The target is a 69-residue stretch of an NAD(P)-dependent oxidoreductase of the short-chain dehydrogenase/reductase family, from Pseudomonadota. Its site combines a largely nonpolar face of beta strands with the end of a helix and the turn that follows it. The binder is a nanobody, numbered sequentially rather than by an antibody scheme. Every structure and every effect on binding described here is computed, and none is measured.

Target sequence: MTNTTKTALVTGASRGIGRAIAERLANDGYCVIVNYAGNKESAQETVNIIQAKGGQAVAIQANIARGLG

Starting nanobody: EVQLVESGGGLVQPGGSLRLSCTASGMISSNPLMGWYRQAPGNQRELAATIVGSTFLIYADSVKGRFTISRDKNTVYLQMNSLKPEDTAVYYCHLEIVSRGSPNTEYWGQGTQVTVSS

Predicted complex (target, then binder):
Amino acid sequence: MTNTTKTALVTGASRGIGRAIAERLANDGYCVIVNYAGNKESAQETVNIIQAKGGQAVAIQANIARGLG
Amino acid sequence: EVQLVESGGGLVQPGGSLRLSCTASGMISSNPLMGWYRQAPGNQRELAATIVGSTFLIYADSVKGRFTISRDKNTVYLQMNSLKPEDTAVYYCHLEIVSRGSPNTEYWGQGTQVTVSS
Repeated sequence: MTNTTKTALVTGASRGIGRAIAERLANDGYCVIVNYAGNKESAQETVNIIQAKGGQAVAIQANIARGLG
Repeated sequence: EVQLVESGGGLVQPGGSLRLSCTASGMISSNPLMGWYRQAPGNQRELAATIVGSTFLIYADSVKGRFTISRDKNTVYLQMNSLKPEDTAVYYCHLEIVSRGSPNTEYWGQGTQVTVSS
């Protein structure tokens, strides 16, 4: 069986609207990159929420908000 | 069990180049994240570059345009060009295996010293 998972990057995903988007994408089958700049604990909470529902996520620290274009 | 074997560090003059490589020995059967973090003395470990899966690339702003990450199966490479003294650090290979319904598993290399000095 081949597991091919699309990857989605969500900036600001540690809380609020970004978290909700990350959860929705994970529910749709994406492996979600939860990007954060300074608050690892909040980002890990989003990862934990996704994983508790059987999804895939990883928290990555990087200042990449300027790269959305 | 996975082990990471790093190579390619060393001493180089400003403006020079180095290529780091890291091979994961063991089975990697899912959607891994492989890359490089670096830590200068007295500083926190910070991301330099990583690949998620096979094609999703992430670079720290401080290395964009100068470093290039690539991956061939279980081996990740970091081509480091236009090196500056501020790139001096221990570079650690990082592997994260992304799981469903459980915590991810992380592996770290022993680190390889990169020194950029005239």

At the outset, the binder's Leu33, Val52, Phe56, Ile58 and Val98 lie across the strands, while CDR3 forms hydrogen bonds around the target's Gln51 and Gln56. Each design is made from, and compared with, the best so far, called the reference. Substitutions are always in the binder.

With Val98 to His and Ser102 to Tyr, the design underperforms in silico. Val98 originally rests against the target's Cys31 and Gln56, and the backbone of Ser102 bonds to the target's Gln51. The variant has no reliable pose, so crowding by either new ring is only a possibility.

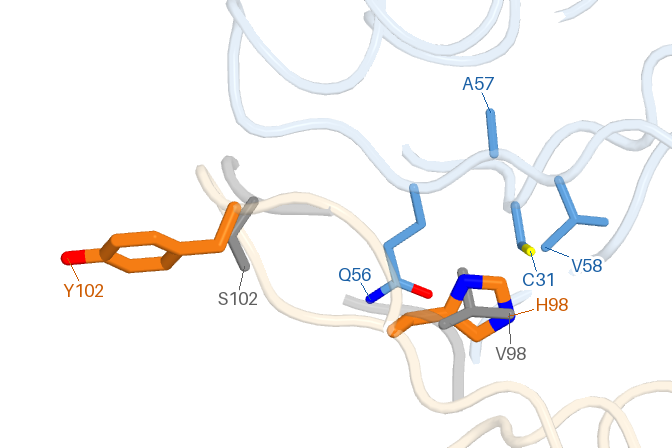
Val98 to His and Ser102 to Tyr near target Cys31, Gln56 and Val58, with old side chains gray, new ones orange and target residues blue. Only one of the repeated predictions is pictured each time, with dashes for its possible hydrogen bonds; the description keeps to bonds found in a majority of the models.

Val98 to Ile with Gly101 to Tyr outperforms in silico and becomes the reference. Isoleucine, one carbon longer, keeps the valine's contacts and reaches the target's Val58. Where glycine only grazed the helix end, Tyr101 forms a main-chain hydrogen bond with the target's Gln51 and covers its Ala52, Lys53 and Gly54. Either gain in buried surface could contribute.

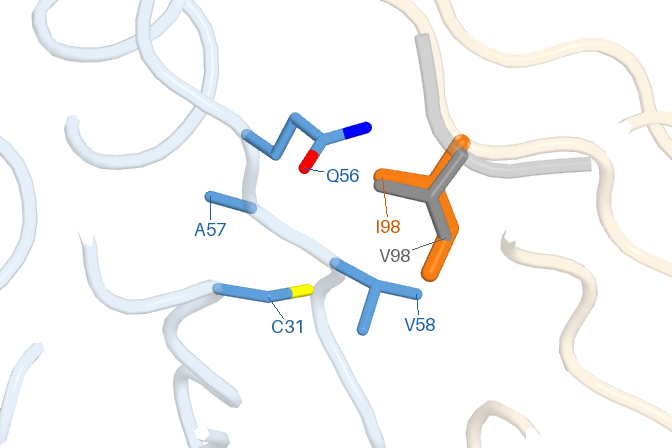
Val98 to Ile beside target Cys31, Gln56 and Val58.

Introducing Phe56 to Arg and Ile98 to Arg yields a design that underperforms by a wide margin, with no dependable pose. In the reference, Phe56 covers the target's Thr7, Leu9 and Ile33, and Ile98 also sits on the strands. Burying charges on this mostly nonpolar face is probably costly.

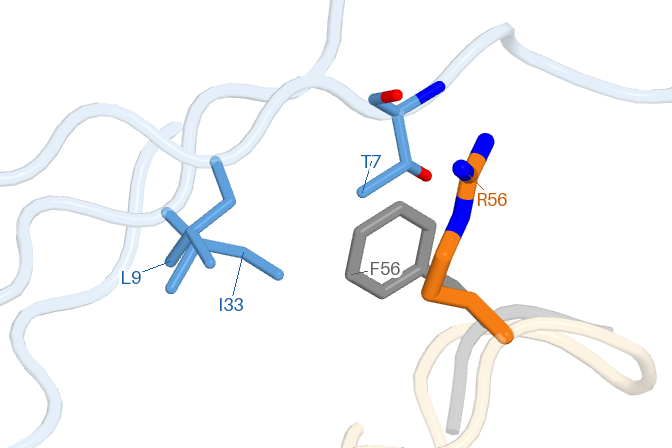
Phe56 to Arg, overlaid on the reference pose, with target Thr7, Leu9 and Ile33.

The combination of Ile98 to Val, Arg100 to Ala and Asn104 to Glu also underperforms severely and cannot be placed with confidence. Arg100 normally bonds to the target's Gln56 and Gly54 backbone, and Asn104 to its Gln51 and Ala57 backbone. Since the starting nanobody docks with Val98, suspicion falls mainly on these polar positions.

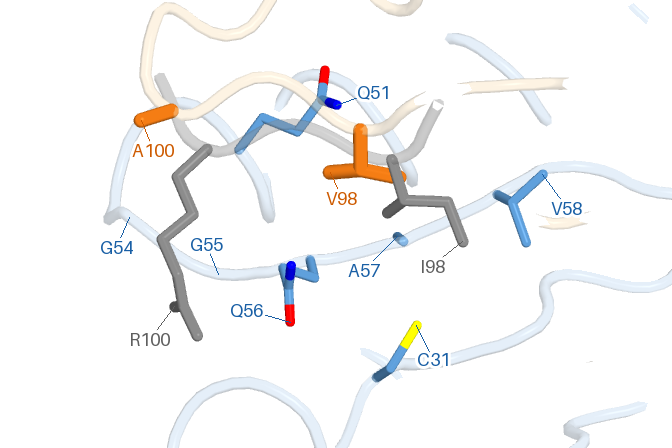
Ile98 to Val and Arg100 to Ala, overlaid on the reference pose, near target Gly54, Gln56 and Val58.

Glu96 to Leu with Asn104 to Gln greatly underperforms in silico, and no clear pose emerges. Glu96 ordinarily touches the target's Val58. Glutamine retains the amide of Asn104 but extends it by a carbon, which may spoil its bridge between the target's Gln51 and Ala57, although the leucine could equally be responsible.

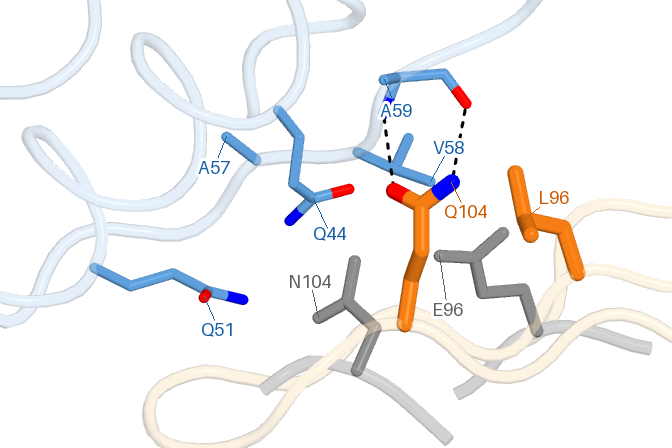
Asn104 to Gln and Glu96 to Leu near target Gln51, Ala57 and Val58.

Ile58 to Val and Tyr101 to Phe perform on a par with the reference, which is retained. The shorter valine loses the target's Ile33 but still meets its Ile64. Phenylalanine reproduces the tyrosine's contacts, suggesting that the hydroxyl adds little.

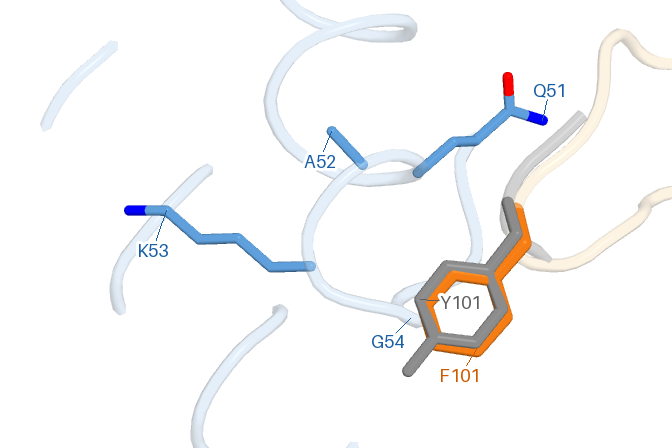
Tyr101 to Phe beside target Gln51, Ala52, Lys53 and Gly54.

A design bearing Leu33 to Ile and Asn104 to Trp underperforms heavily and lacks a trustworthy pose. The binder's Leu33 had rested on the target's Val58 and Ile60, a fit that different branching may disturb. A bulky indole is also unlikely to reproduce the hydrogen bonds of Asn104.

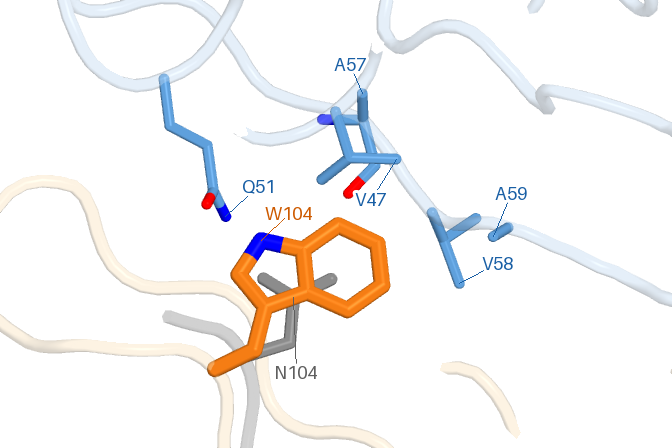
Asn104 to Trp, overlaid on the reference pose, near target Gln51, Ala57 and Val58.

Pro32 to Thr with Gly53 to Met outperforms in silico by a wide margin, and both are carried forward. Neither original residue makes a lasting contact, nor does the threonine. Met53, however, lays its flexible side chain against the target's Asn3, Thr5 and Cys31, while its backbone bonds to Asn3. The binder's Ser30 now bonds to that asparagine too. The interface thus spreads to the target's N-terminus, though replacing the proline may also help by relaxing CDR1.

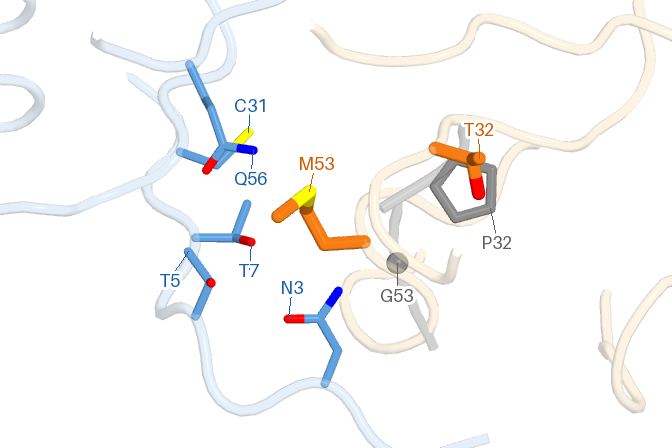
Gly53 to Met and Pro32 to Thr near target Asn3, Thr5 and Cys31.

Together, Met53 to Phe, Glu96 to Gln and Arg100 to Ala underperform sharply. Of the methionine's partners, the rigid ring keeps only the target's Cys31, and CDR1 loses contacts with the target's Asn3. Ala100 still touches the target's Gly54 but lacks the arginine's hydrogen bonds. Position 96 merely brushes the target's Val58 before and after, so the other changes are likelier causes.

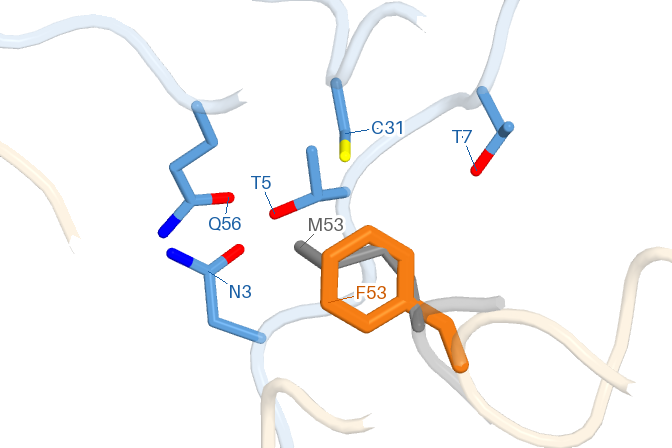
Met53 to Phe near target Asn3, Thr5 and Cys31.

Ser29 to Arg with Tyr101 to Phe underperforms in silico. Phe101 again preserves the tyrosine's contacts, and neither residue at position 29 engages the target. Yet the binder's Ser30 releases the target's Asn3, while its Asn31 gains a bond to the target's Gln56. The arginine may act indirectly by shifting CDR1.

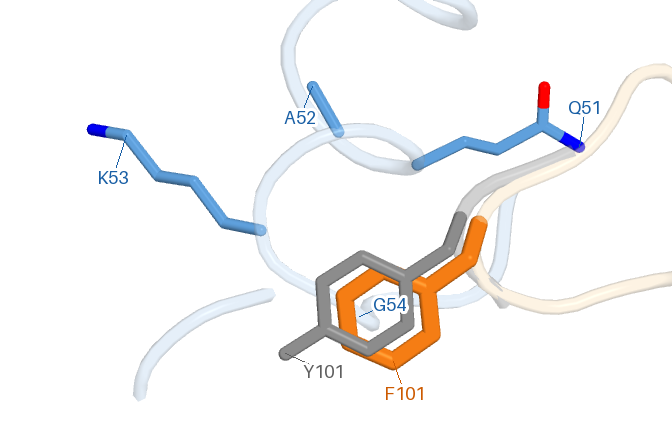
Tyr101 to Phe against target Gln51, Ala52, Lys53 and Gly54.

The pairing of Ile58 to Leu and Tyr101 to Arg roughly matches the reference and is not adopted. Leucine keeps the target's Ile33 and reaches its Ile64. Arginine gives up packing against the target's Ala52 and Lys53, but retains the contact with Gly54 and the main-chain bond to Gln51. An aromatic ring appears dispensable here.

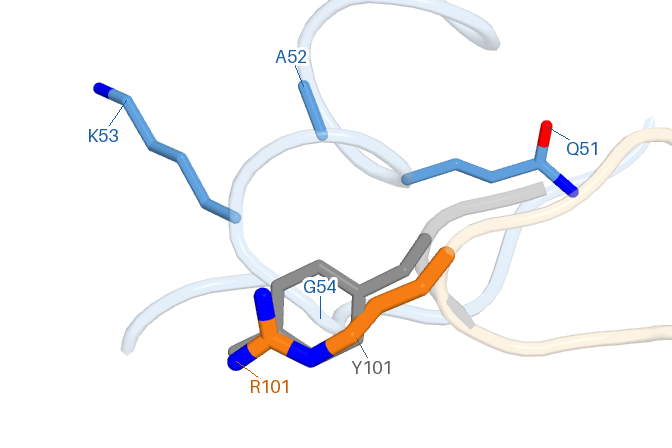
Tyr101 to Arg beside target Gln51, Ala52, Lys53 and Gly54.

When Ser30 to Leu, Ile98 to Ser and Tyr101 to Glu are combined, the design underperforms markedly and its pose is uncertain. The substitutions remove a hydroxyl near the target's Asn3 and nonpolar bulk over its Cys31. They also bring a negative charge toward the helix's C-terminal end, where exposed carbonyl oxygens may repel it.

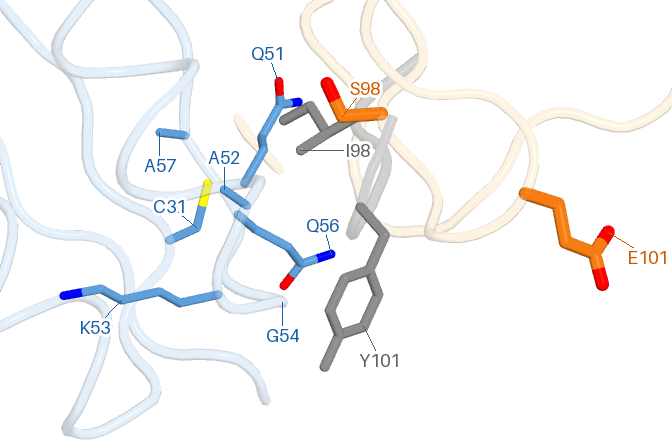
Ile98 to Ser and Tyr101 to Glu, overlaid on the reference pose, near target Cys31, Gln51 and Gln56.

Ile58 to Gly with Ser102 to Asp strongly underperforms in silico. Glycine abandons the target's Ile33, whereas Asp102 keeps the backbone bond to the target's Gln51. CDR2 gains contacts with the target's Thr5 and Thr7, but the binder's Ser30 loses Asn3. The missing side chain, the new charge or both may unsettle the fit.

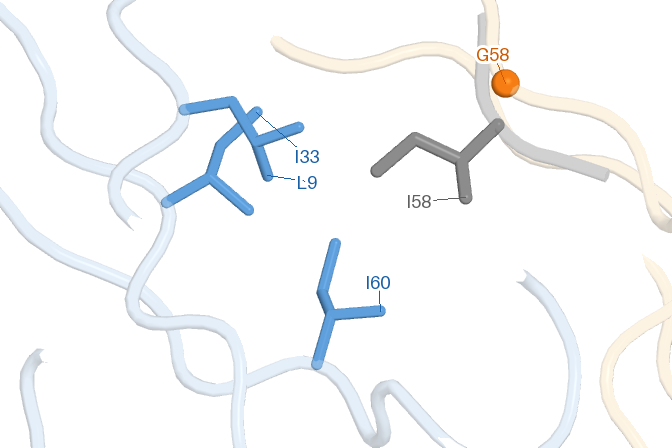
Ile58 to Gly near target Leu9, Ile33 and Ile60.

Met34 to Trp, Ser99 to Arg and Tyr101 to Arg together outperform the reference and replace it. Position 34 remains clear of the target, and Arg99 keeps the serine's backbone bond to the target's Gln51. Arg101 trades some packing for a hydrogen bond to the backbone of the target's Ala52, a good match between a cation and a helix end. Because Arg101 brought no gain alongside Leu58, its partners here may matter as much.

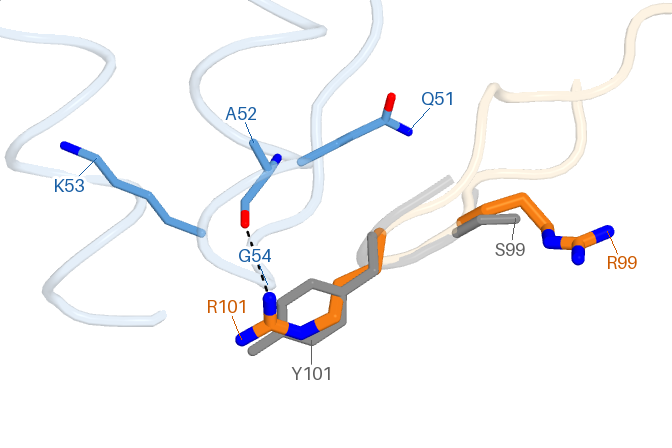
Tyr101 to Arg and Ser99 to Arg near target Gln51, Ala52 and Gly54.

With Leu33 to Ile and Phe56 to Gly, the design underperforms substantially. The new isoleucine holds the target's Val58 but loses Ile60. Glycine scarcely reaches the target's Thr7, where the ring had also covered its Ile33 and Leu68, and the binder's Met53 lets go of the target's Asn3. Reduced coverage of the strands is the likely cost.

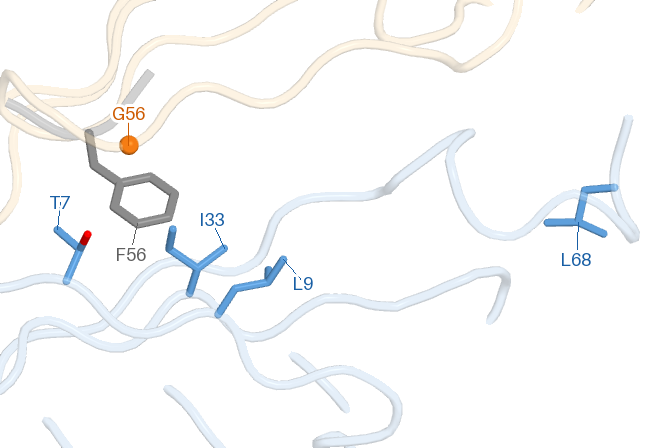
Phe56 to Gly near target Thr7, Leu9, Ile33 and Leu68.

Met53 to Phe with Arg99 to Pro underperforms drastically in silico, leaving no credible pose. The ring may again fit poorly in the methionine's place by the target's Asn3 and Thr5. Proline restricts the backbone and has no amide hydrogen, so it could disrupt the bond from position 99 to the target's Gln51.

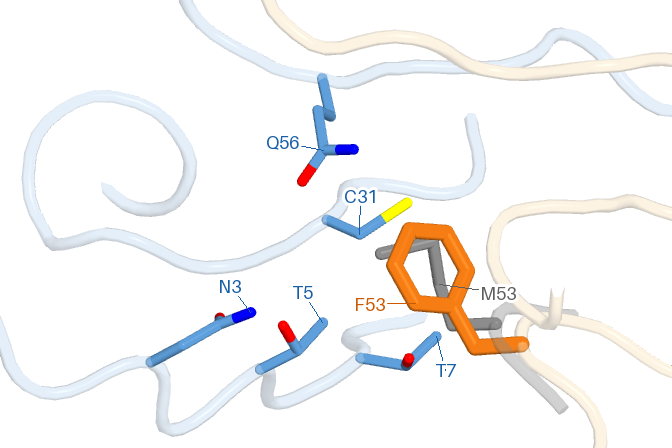
Met53 to Phe near target Asn3, Thr5, Thr7 and Cys31.

Restoring two starting residues, through Trp34 to Met and Arg101 to Gly, gives a design that underperforms. Glycine retains the main-chain bond to the target's Gln51 but loses its Ala52 and Gly54, which argues for a side chain here. Position 34 makes no lasting contact either way, though small shifts in CDR2 packing leave room for an indirect effect.

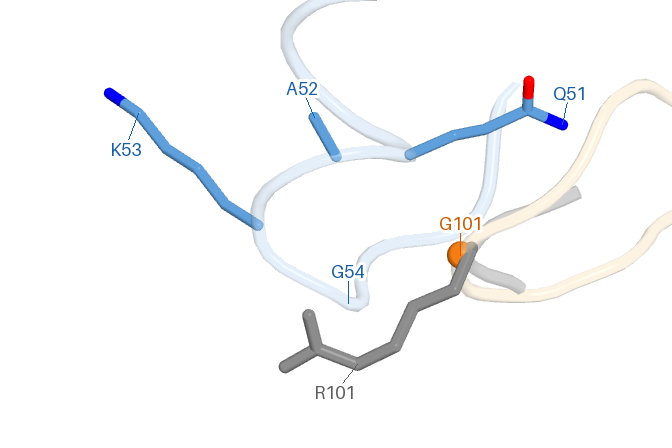
Arg101 to Gly beside target Gln51, Ala52 and Gly54.

Arg100 to Asp, Arg101 to Pro and Ser102 to Ile underperform by a large margin, with no convincing pose. In the reference, this segment bonds to the target's Gln51, Ala52, Gly54 and Gln56. Removing both arginines, adding an acid and stiffening the backbone plausibly dismantle that network.

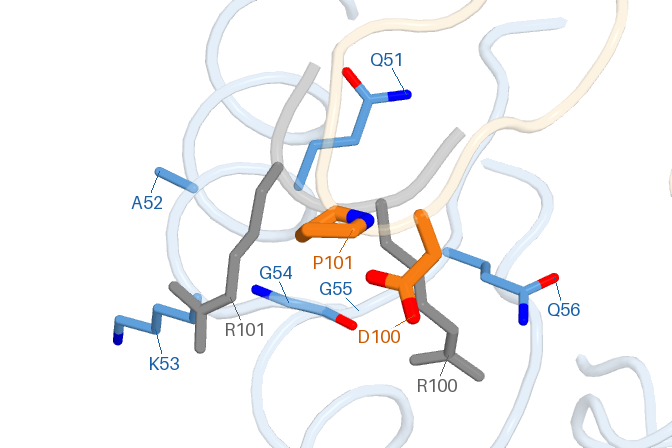
Arg100 to Asp and Arg101 to Pro, overlaid on the reference pose, near target Gln51, Gly54 and Gln56.

The design with Ser30 to Ala, Arg100 to Leu and Ser102 to Asp falls far short, underperforming in silico. Ala30 no longer engages the target's Asn3. Leu100 lies against the target's Gly55 and Gln56 without the arginine's hydrogen bonds, while Asp102 keeps its backbone bond to the target's Gln51. Nonpolar contact seems not to make up for the lost polar ones, although the acid may contribute.

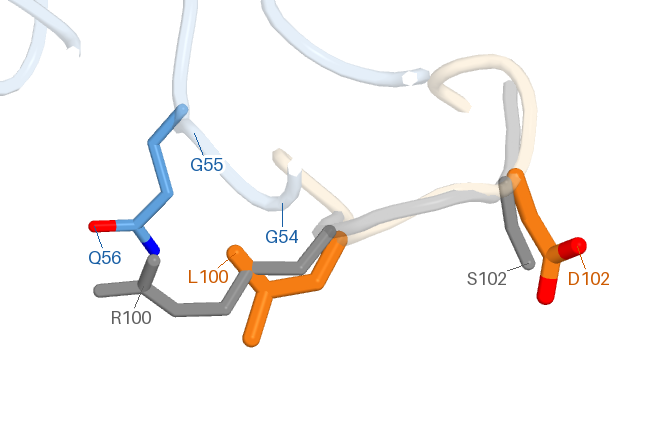
Arg100 to Leu and Ser102 to Asp near target Gly54, Gly55 and Gln56.

The best design overall carries Thr32, Trp34, Met53, Ile98, Arg99 and Arg101. It far outperforms the starting nanobody in silico, and its interface is predicted with confidence.

Its sequence is: EVQLVESGGGLVQPGGSLRLSCTASGMISSNTLWGWYRQAPGNQRELAATIVMSTFLIYADSVKGRFTISRDKNTVYLQMNSLKPEDTAVYYCHLEIIRRRSPNTEYWGQGTQVTVSS

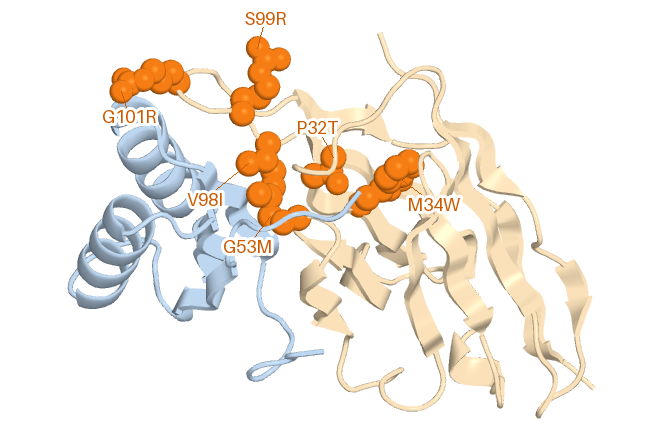
The final complex, with the target pale blue, the binder pale orange and side chains that differ from the start as orange spheres.

The predictions favor a binder that covers this target's strands with nonpolar side chains: Leu33, Val52, Phe56 and Ile98, with some latitude among aliphatic residues at binder position 58. At the target's N-terminus they favor a flexible Met53, with the small polar Ser30 and Asn31 bonding to the target's Asn3. Around the helix end, they favor the binder's Arg100 and Asn104 for side-chain hydrogen bonds, a long or aromatic residue at position 101, and a CDR3 backbone free to engage the target's Gln51.

Because the substitutions come in groups, individual penalties remain inferences. The features to avoid, on these predictions, are charge or lost bulk over the strands, isoleucine at binder position 33, phenylalanine at 53, disturbance of Ser30, replacement of Arg100 or Asn104, and acids or prolines at the tip of CDR3.